The target is a HAD family hydrolase from Microbacterium.

Target sequence: MELFKGVVFDCDGVLVDTEPLSMQVTQKAIAALGWHPPIAEMYQLFLGCSKEYLQEVVEDKTGLKLERDWLASYRAFRNDLFRRELKEIPGISFALERIDLPIALASNSSHAHIKLALEIVGLYPTFQQHISSAEDVPRGKPAPDVYLHAARQLGLEPAECIAIDDSRAGVRSAMAAGMHVLAYETSLAPQGSFADLDVKTFNDMRDLPGLVSDLNHVRTKSHSHARSSVNT

Starting minibinder: GEEITEDLARQYRELIRNRDDEDNLRRARDMRRKIHRLKREARRMSDPQERAKLLEDAAFWESMANFMIERARERLRERRRRR

Structure prediction before any mutation:
């Protein structure tokens, strides 16, 4: 009997490699406002941070008062960059082909962003029936709402779901929803980004099918692992 | 190149500080004319890397200018409806 009956994936940083491109666009936008941090500093300051925090820091550094939607002014430029350069996260297609459980998507991004990014990399048909966006719920990550919504779309209890997320906010969101979380460590995130959270981490999407399989066979694995420690 | 790009950045910062939607529509249209000049300058450059960089800058500024034009138009339409 399987303990887990579905897998819920974050989008950005898990399915699609949007963060490096978005960071480049944000750097260019900040340069237009008169502040010129190097890209390494951009990652140190802003990776995994809210849009509100980004705006606060930029206003402090530039002395400008920005409208809440100031980032929207370069959305067309960013979308064109995605069309030219966006790739799937390395190994995600290999993993998706080898996971036999129903899957869903839970993201803080808009439906329009999710559709565009997934279409560019060819993953939209895989997820289109089970997309949950922060637009669908009262509160985005780290609140549990979007992951709870995804579980409902699959017709599953949250405790029956494995969540795959690469951000602290996303990991906290899935944990608050009562899901089992596998945190994906990217080369962009500092080591130990999840050290204070009780969560298993992995750094290679090609390992994900085995990790999912192992979770469903924990009791069987306990019998097998007693033999397996001898066998390698 | 650099002169036009620096001028665009200055205009953008002035636009951000300005609350007059009709004036901002005019300013954003002025920026679009300068972007056209920037594209012409870029197409005449012989260095492919420099040309690509300048065309990318022009595309960035065009996205900003087009957004500002539509935003100003929308706000002006809303004010006329509310009166």
């Amino acid at each position: 009997m399987e303990l887990f009956k579905g897998v819920v994936f974050d989008c950005d940083g898990v399915l699609v490699d949007t963060e490096p491109l978005s960071m480049q666009v944000t750097q260019k936008a900040i340069a237009a406002l008169g502040w010129h941090p190097p890209i390494a500093e951009m990652y140190q300051l802003f990776l995994g941070c809210s849009k509100e925090y980004l705006q606060e820091v930029v206003e402090d550094k530039t002395g400008l008062k920005l409208e809440r939607d100031w980032l929207a002014s370069y959305r067309a430029f960013r979308n064109d960059l995605f069309r030219r350069e966006l790739k799937e996260i390395p190994g995600i297609s290999f993993a998706l082909e080898r996971i036999d459980l129903p899957i869903a998507l839970a993201s803080n991004s808009s439906h329009a962003h999710i559709k565009l990014a997934l279409e560019i990399v060819g993953l939209y048909p895989t997820f289109q029936q089970h997309i949950s966006s922060a637009e669908d719920v009262p509160r985005g990550k780290p609140a549990p709402d979007v992951y709870l919504h995804a579980a409902r779309q699959l017709g599953l209890e949250p405790a029956e779901c494995i969540a795959i997320d690469d951000s602290r906010a996303g990991v906290r969101s899935a944990m608050a929803a009562g899901m089992h979380v596998l945190a994906y460590e990217t080369s962009l995130a500092p080591q130990g980004s999840f050290a204070d959270l009780d969560v298993k981490t992995f750094n290679d999407m090609r390992d994900l099918p085995g990790l999912v399989s192992d979770l469903n066979h924990v009791r069987t694995k306990s019998h097998s692992h007693a033999r397996s420690s001898v066998n390698t | 190149g650099e002169e036009i790009t620096e001028d665009l950045a200055r205009q953008y910062r002035e636009l951000i500080r300005n609350r007059d939607d009709e004036d901002n529509l005019r300013r954003a249209r002025d920026m679009r004319r300068k972007i056209h000049r920037l594209k012409r300058e870029a197409r005449r450059m012989s260095d492919p890397q420099e040309r690509a960089k300048l065309l990318e800058d022009a595309a960035f500024w065009e996205s900003m200018a087009n957004f500002m034009i539509e935003r100003a138009r929308e706000r002006l339409r809303e004010r006329r409806r509310r009166r």

All structures and outcomes here are computed predictions, and none has been tested by experiment.

The first mutant is D57P. In helix 3 of the binder, Asp57 forms a salt bridge with target Lys28. Is this mutant a stronger binder than the parent sequence, meaning the best design so far, or a weaker one?

Prediction: A far weaker one. No reliable binding pose emerges. Proline removes the negative charge and cannot donate a backbone hydrogen bond, so it probably harms the helix as well as the salt bridge.

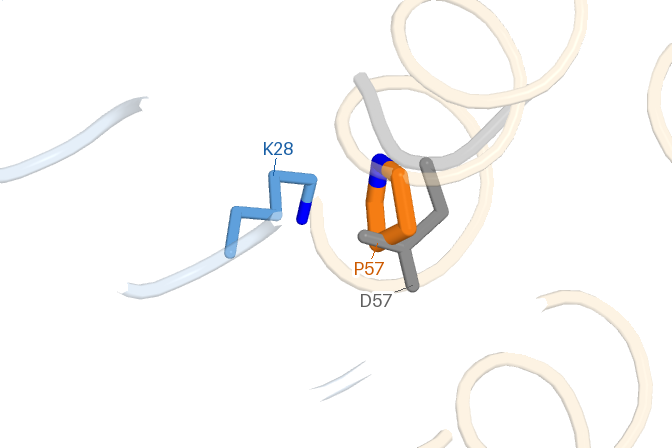
D57P overlaid on the parent pose near target Lys28, with the old side chain gray, the new one orange and the target blue. The close-ups each come from a single predicted structure, whose polar contacts are dashed; the discussion ignores those that don't recur across predictions.

Further along helix 3, Phe67 rests against target Ala72 and Ser73, and binder Arg75 pairs with target Glu67. Do F67I and R75I together tend to improve binding or spoil it?

Prediction: They spoil it badly. The binder cannot be placed with confidence. Losing the salt bridge may contribute, but the two effects are not separated.

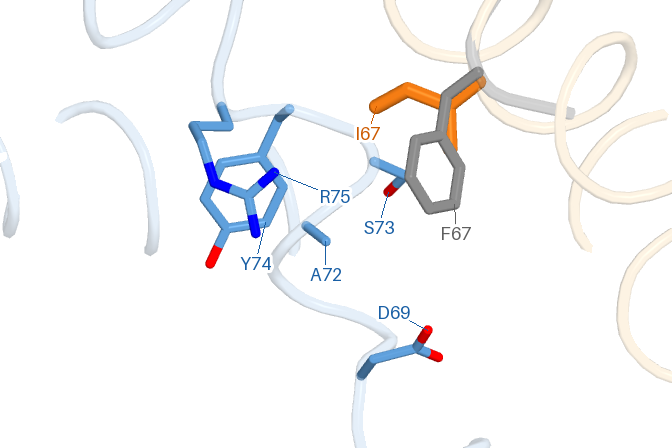
F67I overlaid on the parent pose near target Asp69, Ala72 and Ser73.

F67K alone replaces that ring beside target Ala72 and Ser73 with lysine. How does it fare against the parent sequence?

Prediction: It fares far worse. No dependable complex forms. The ring's packing is lost, and a long, positive side chain may be a poor partner for this spot.

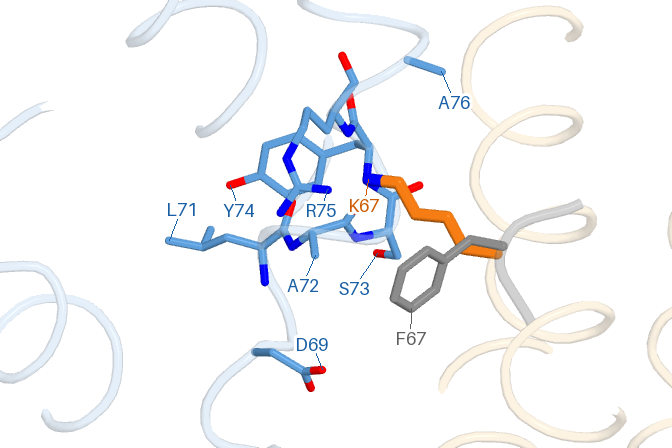
F67K overlaid on the parent pose near target Ala72, Ser73 and Arg75.

In binder helix 1, Arg13 hydrogen-bonds to the backbone of target Ala32 and lies against target Leu33 and Leu64. Is R13E better, worse or the same for binding?

Prediction: Far worse. Its placement is uncertain. Glutamate is shorter and cannot donate a hydrogen bond to a backbone carbonyl, which likely deprives helix 1 of an anchor.

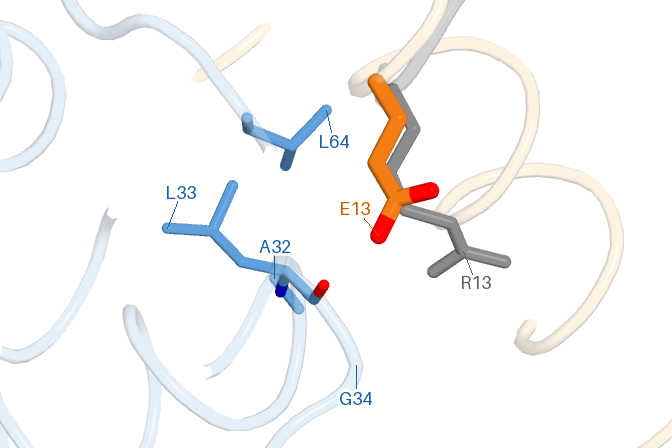
R13E overlaid on the parent pose near target Ala32, Leu33 and Leu64.

Glu56 and Ala59, in binder helix 3, both touch target Phe77. Which better describes a mutant with E56F and A59Y: stronger than the parent sequence, or weaker?

Prediction: Neither; it binds about equivalently, and the parent sequence stays. Phe56 meets target Lys28, Phe77 and Leu81, but Tyr59 only grazes Phe77, and binder Met64 loses its packing against target Ser73. Gains and losses may cancel.

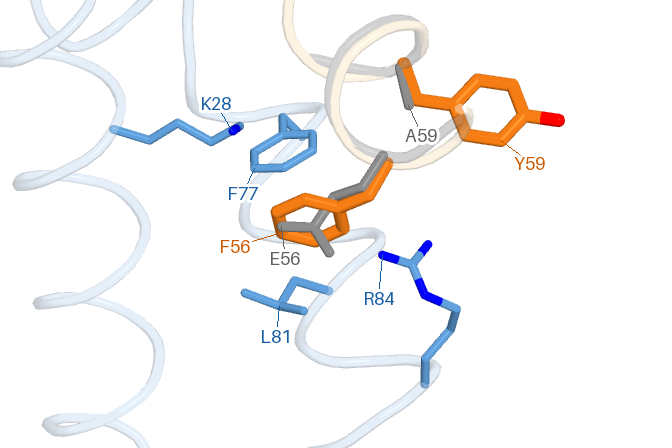
E56F and A59Y with target Lys28, Phe77, Leu81 and Arg84.

Binder Arg77, late in helix 3, makes no lasting contact with the target. Does R77A tend to improve binding or spoil it?

Prediction: It tends to improve it, and R77A joins the parent sequence. Ala77 makes no lasting contact either, while target Leu64 trades contact with binder Arg13 for Ile16. Alanine may favor the helix, but the contacts do not explain the gain.

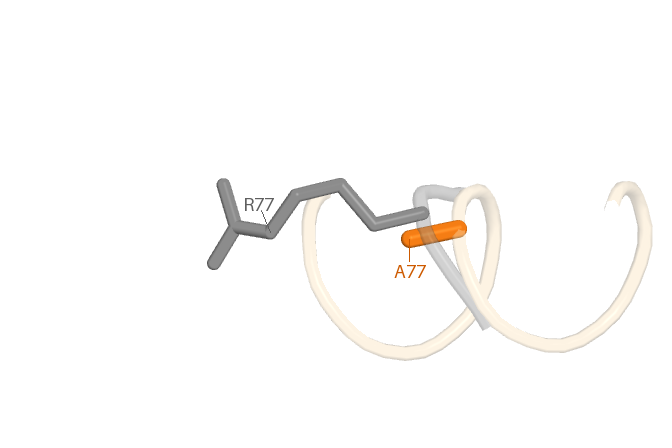
R77A, with no target residue near enough to draw.

Now take M64F, F67D and M68Q in helix 3. Binder Met64 touches target Ser73 and Tyr74 and shares a backbone hydrogen bond with that serine. Binder Phe67 covers target Ala72 and Ser73, and Met68 has no steady partner. How does this mutant fare?

Prediction: It fares better, and all three mutations are kept. Phe64 retains the backbone bond and the Tyr74 contact, while Asp67 and Gln68 both hydrogen-bond to target Ser73. Binder Arg71 swaps its salt bridge with target Asp69 for a bond to that residue's backbone. Binder Ile16 leaves target Leu64, and binder Lys53 nears the like-charged target Lys28. The polar bonds to Ser73 plausibly help, though no single mutation can take the credit.

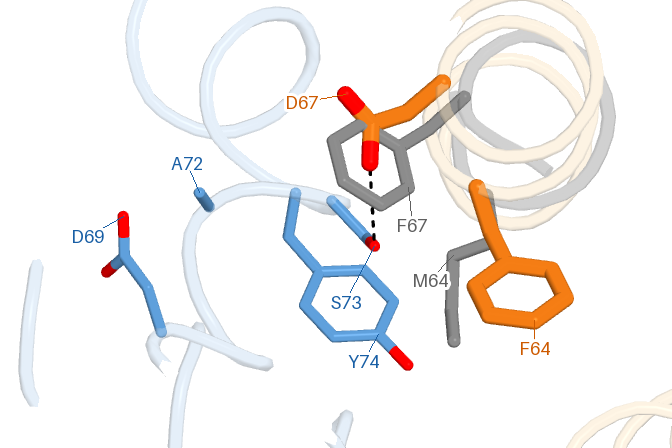
F67D and M64F with target Asp69, Ala72, Ser73 and Tyr74.

Asn18 sits in the binder's loop after helix 1, without a regular target contact. Is N18I better than the parent sequence, worse or the same?

Prediction: Far worse. No convincing pose is found, and the contacts offer no explanation. Asparagine can adopt turn conformations that isoleucine resists, so the loop's shape may suffer.

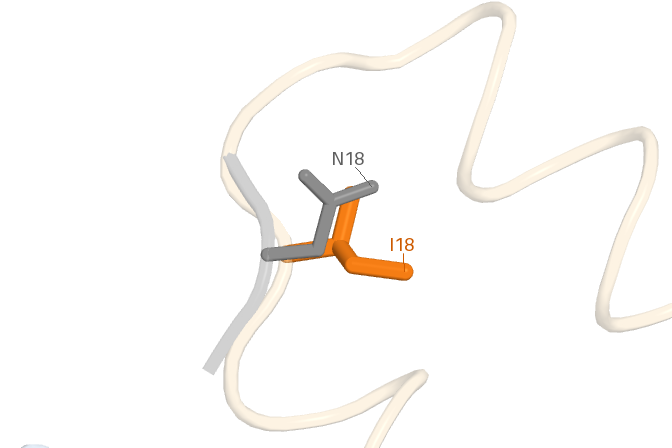
N18I overlaid on the parent pose, with no target residue near enough to draw.

In helix 1, binder Arg17 leans on target Leu64. In helix 3, Ala59 touches target Phe77 and Arg75 pairs with target Glu67. How does a mutant with R17Y, A59E and R75S fare?

Prediction: It fares far worse. Its binding mode is unresolved. Serine cannot keep the salt bridge, and glutamate may put a charge against the target's ring, but any of the three could be responsible.

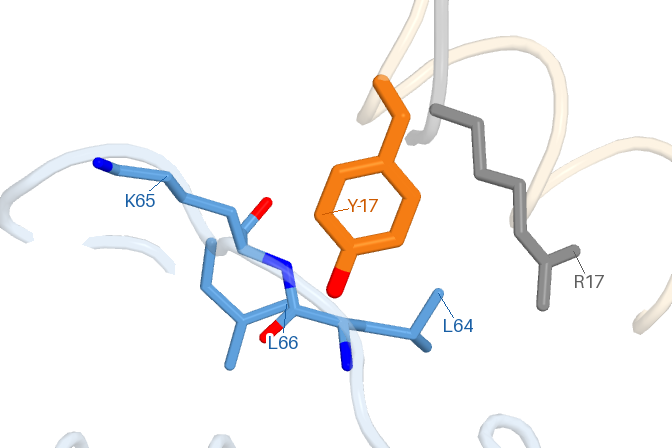
R17Y overlaid on the parent pose near target Leu64, Lys65 and Leu66.

R75L changes only that binder arginine paired with target Glu67. Does it make a stronger binder or a weaker one?

Prediction: A weaker one. Leu75 finds no stable partner on the target. Since leucine suits helices, the missing salt bridge is the likely cause.

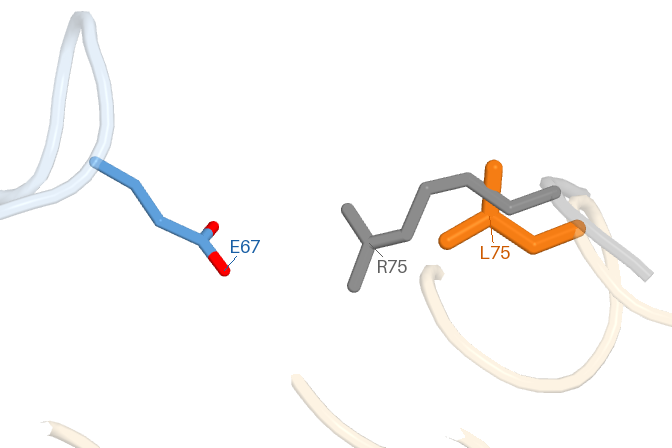
R75L with target Glu67.

Consider Y12A, R13E and F60W. In helix 1, Tyr12 touches target Ala32, Leu33 and Tyr74, hydrogen-bonding to the last, and Arg13 holds target Ala32 and Leu33. In helix 3, Phe60 nestles among target Lys28, Ala29, Ala32, Tyr74 and Phe77. Do these mutations improve binding or spoil it?

Prediction: They spoil it severely. No trustworthy pose remains. R13E is already damaging alone and may suffice here, so we learn little about the other two.

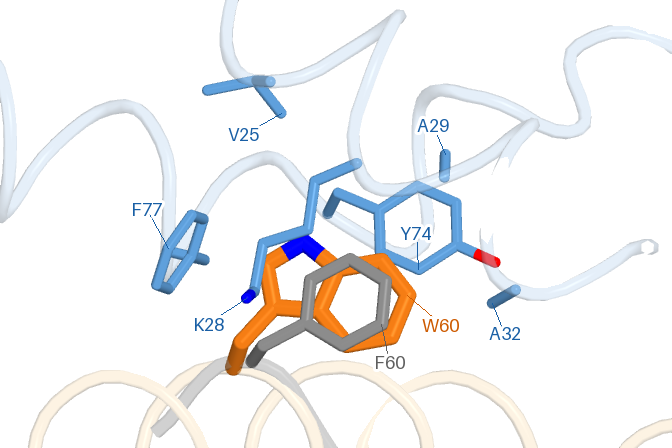
F60W overlaid on the parent pose near target Lys28, Ala29, Ala32, Tyr74 and Phe77.

F64M and Q68M restore the binder's methionines where Phe64 meets target Tyr74 and Gln68 bonds to target Ser73. With them comes R19Q, at a loop residue that just brushes target Lys65. Is this mutant better, worse or the same?

Prediction: Worse. Met64 keeps the contacts of Phe64, but Met68 and Gln19 have no steady ones, and binder Tyr12 stops packing against target Tyr74. Binder Ile16 regains target Leu64, and binder Glu56 pairs with target Arg84. The losses at Ser73 and Tyr74 may outweigh these gains, although no mutation is isolated.

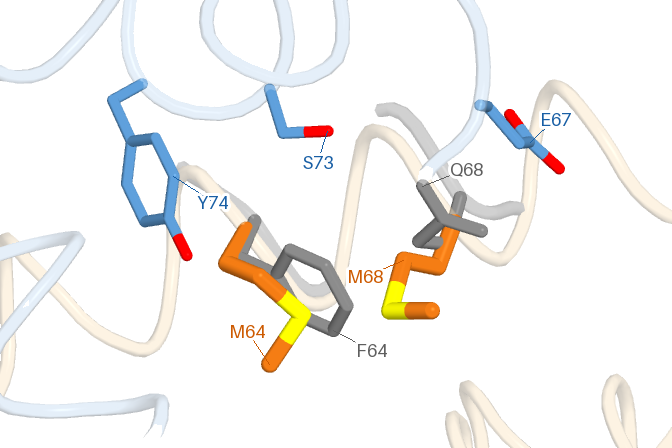
F64M and Q68M with target Glu67, Ser73 and Tyr74.

Y12L and W61F shrink two binder aromatics. Tyr12 contacts target Ala32 and Leu33 and bonds to target Tyr74, while Trp61, in helix 3, also touches Ala32. Is this mutant stronger than the parent sequence, or weaker?

Prediction: Stronger, and both mutations are carried forward. Leu12 touches only target Ala32, and Phe61 has no persistent target contact. The contacts do not explain this; perhaps smaller side chains let the helices settle more comfortably.

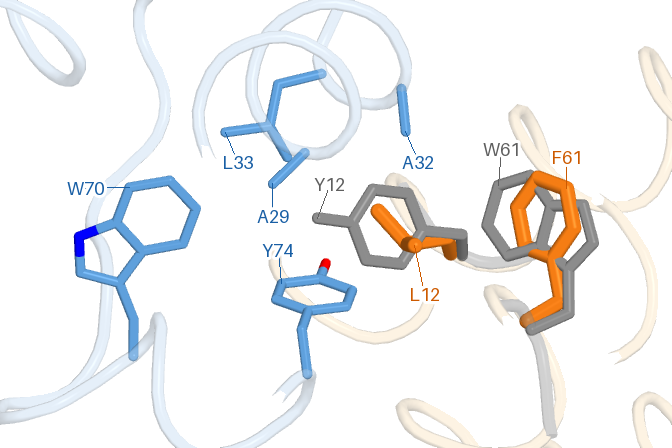
Y12L and W61F with target Ala29, Ala32, Leu33, Trp70 and Tyr74.

Binder Arg19 skims target Lys65, Phe60 fills the patch between target Ala29 and Phe77, and Arg75 pairs with target Glu67. How does a mutant with R19E, F60Y and R75K fare?

Prediction: It fares far worse. It has no well-defined position on the target. A tyrosine hydroxyl may fit poorly in that largely nonpolar patch, though the loop's reversed charge or lysine's shorter reach could also matter.

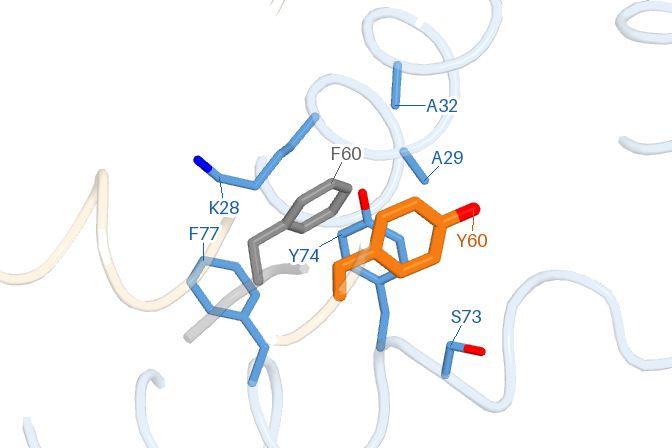
F60Y with target Lys28, Ala29, Ala32, Tyr74 and Phe77.

In binder helix 1, Ile16 lies against target Leu64 and Leu66. In helix 3, Arg71 pairs with target Glu67 and bonds to the backbone of target Asp69. Do I16K and R71P leave the binder faring better, worse or about equally?

Prediction: Far worse. The binder shifts, Lys16 only grazes target Leu33, Lys65 and Trp70, and Pro71 holds no steady contact. Binder Arg75 also loses its salt bridge. A charge at a hydrophobic contact and a proline within a helix are both plausible causes.

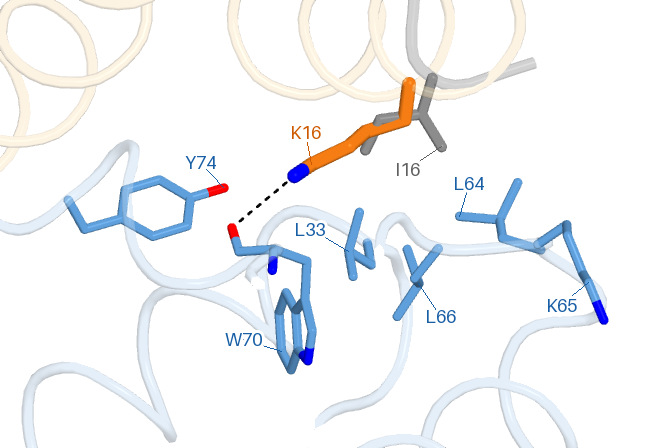
I16K with target Leu33, Leu64, Lys65, Leu66 and Trp70.

The best design overall carries Y12L, W61F, M64F, F67D, M68Q and R77A. It is predicted to bind far better than the starting design, with a confidently modelled interface.

Final sequence: GEEITEDLARQLRELIRNRDDEDNLRRARDMRRKIHRLKREARRMSDPQERAKLLEDAAFFESFANDQIERARERLAERRRRR

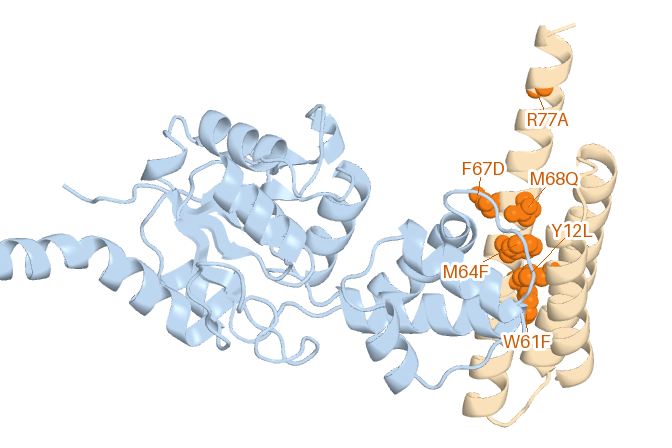
The final complex, with the target pale blue, the binder pale orange and the mutated side chains as orange spheres.

What, then, does this target want? The predictions favor a nonpolar center on binder helix 3, with Phe60 among target Ala29, Ala32, Tyr74 and Phe77, and binder Phe64 against Tyr74. Around it they favor polar partners: binder Ser63, Asp67 and Gln68 for target Ser73, acidic residues at 56 and 57 for target Lys28, and arginines at 71 and 75 for target Glu67. Helix 1 supplies Arg13 for the backbone of target Ala32, and Ile16 for target Leu64 and Leu66.

The predictions also favor binder Leu12 and Phe61 as a pair and, away from the contacts, Ala77 and the loop's Asn18. They argue against proline in helix 3, glutamate at binder position 13, isoleucine at 18, lysine at 67 and leucine at 75. Replacing Phe60 or charging position 16 looks risky too, though those changes are seen only alongside other mutations.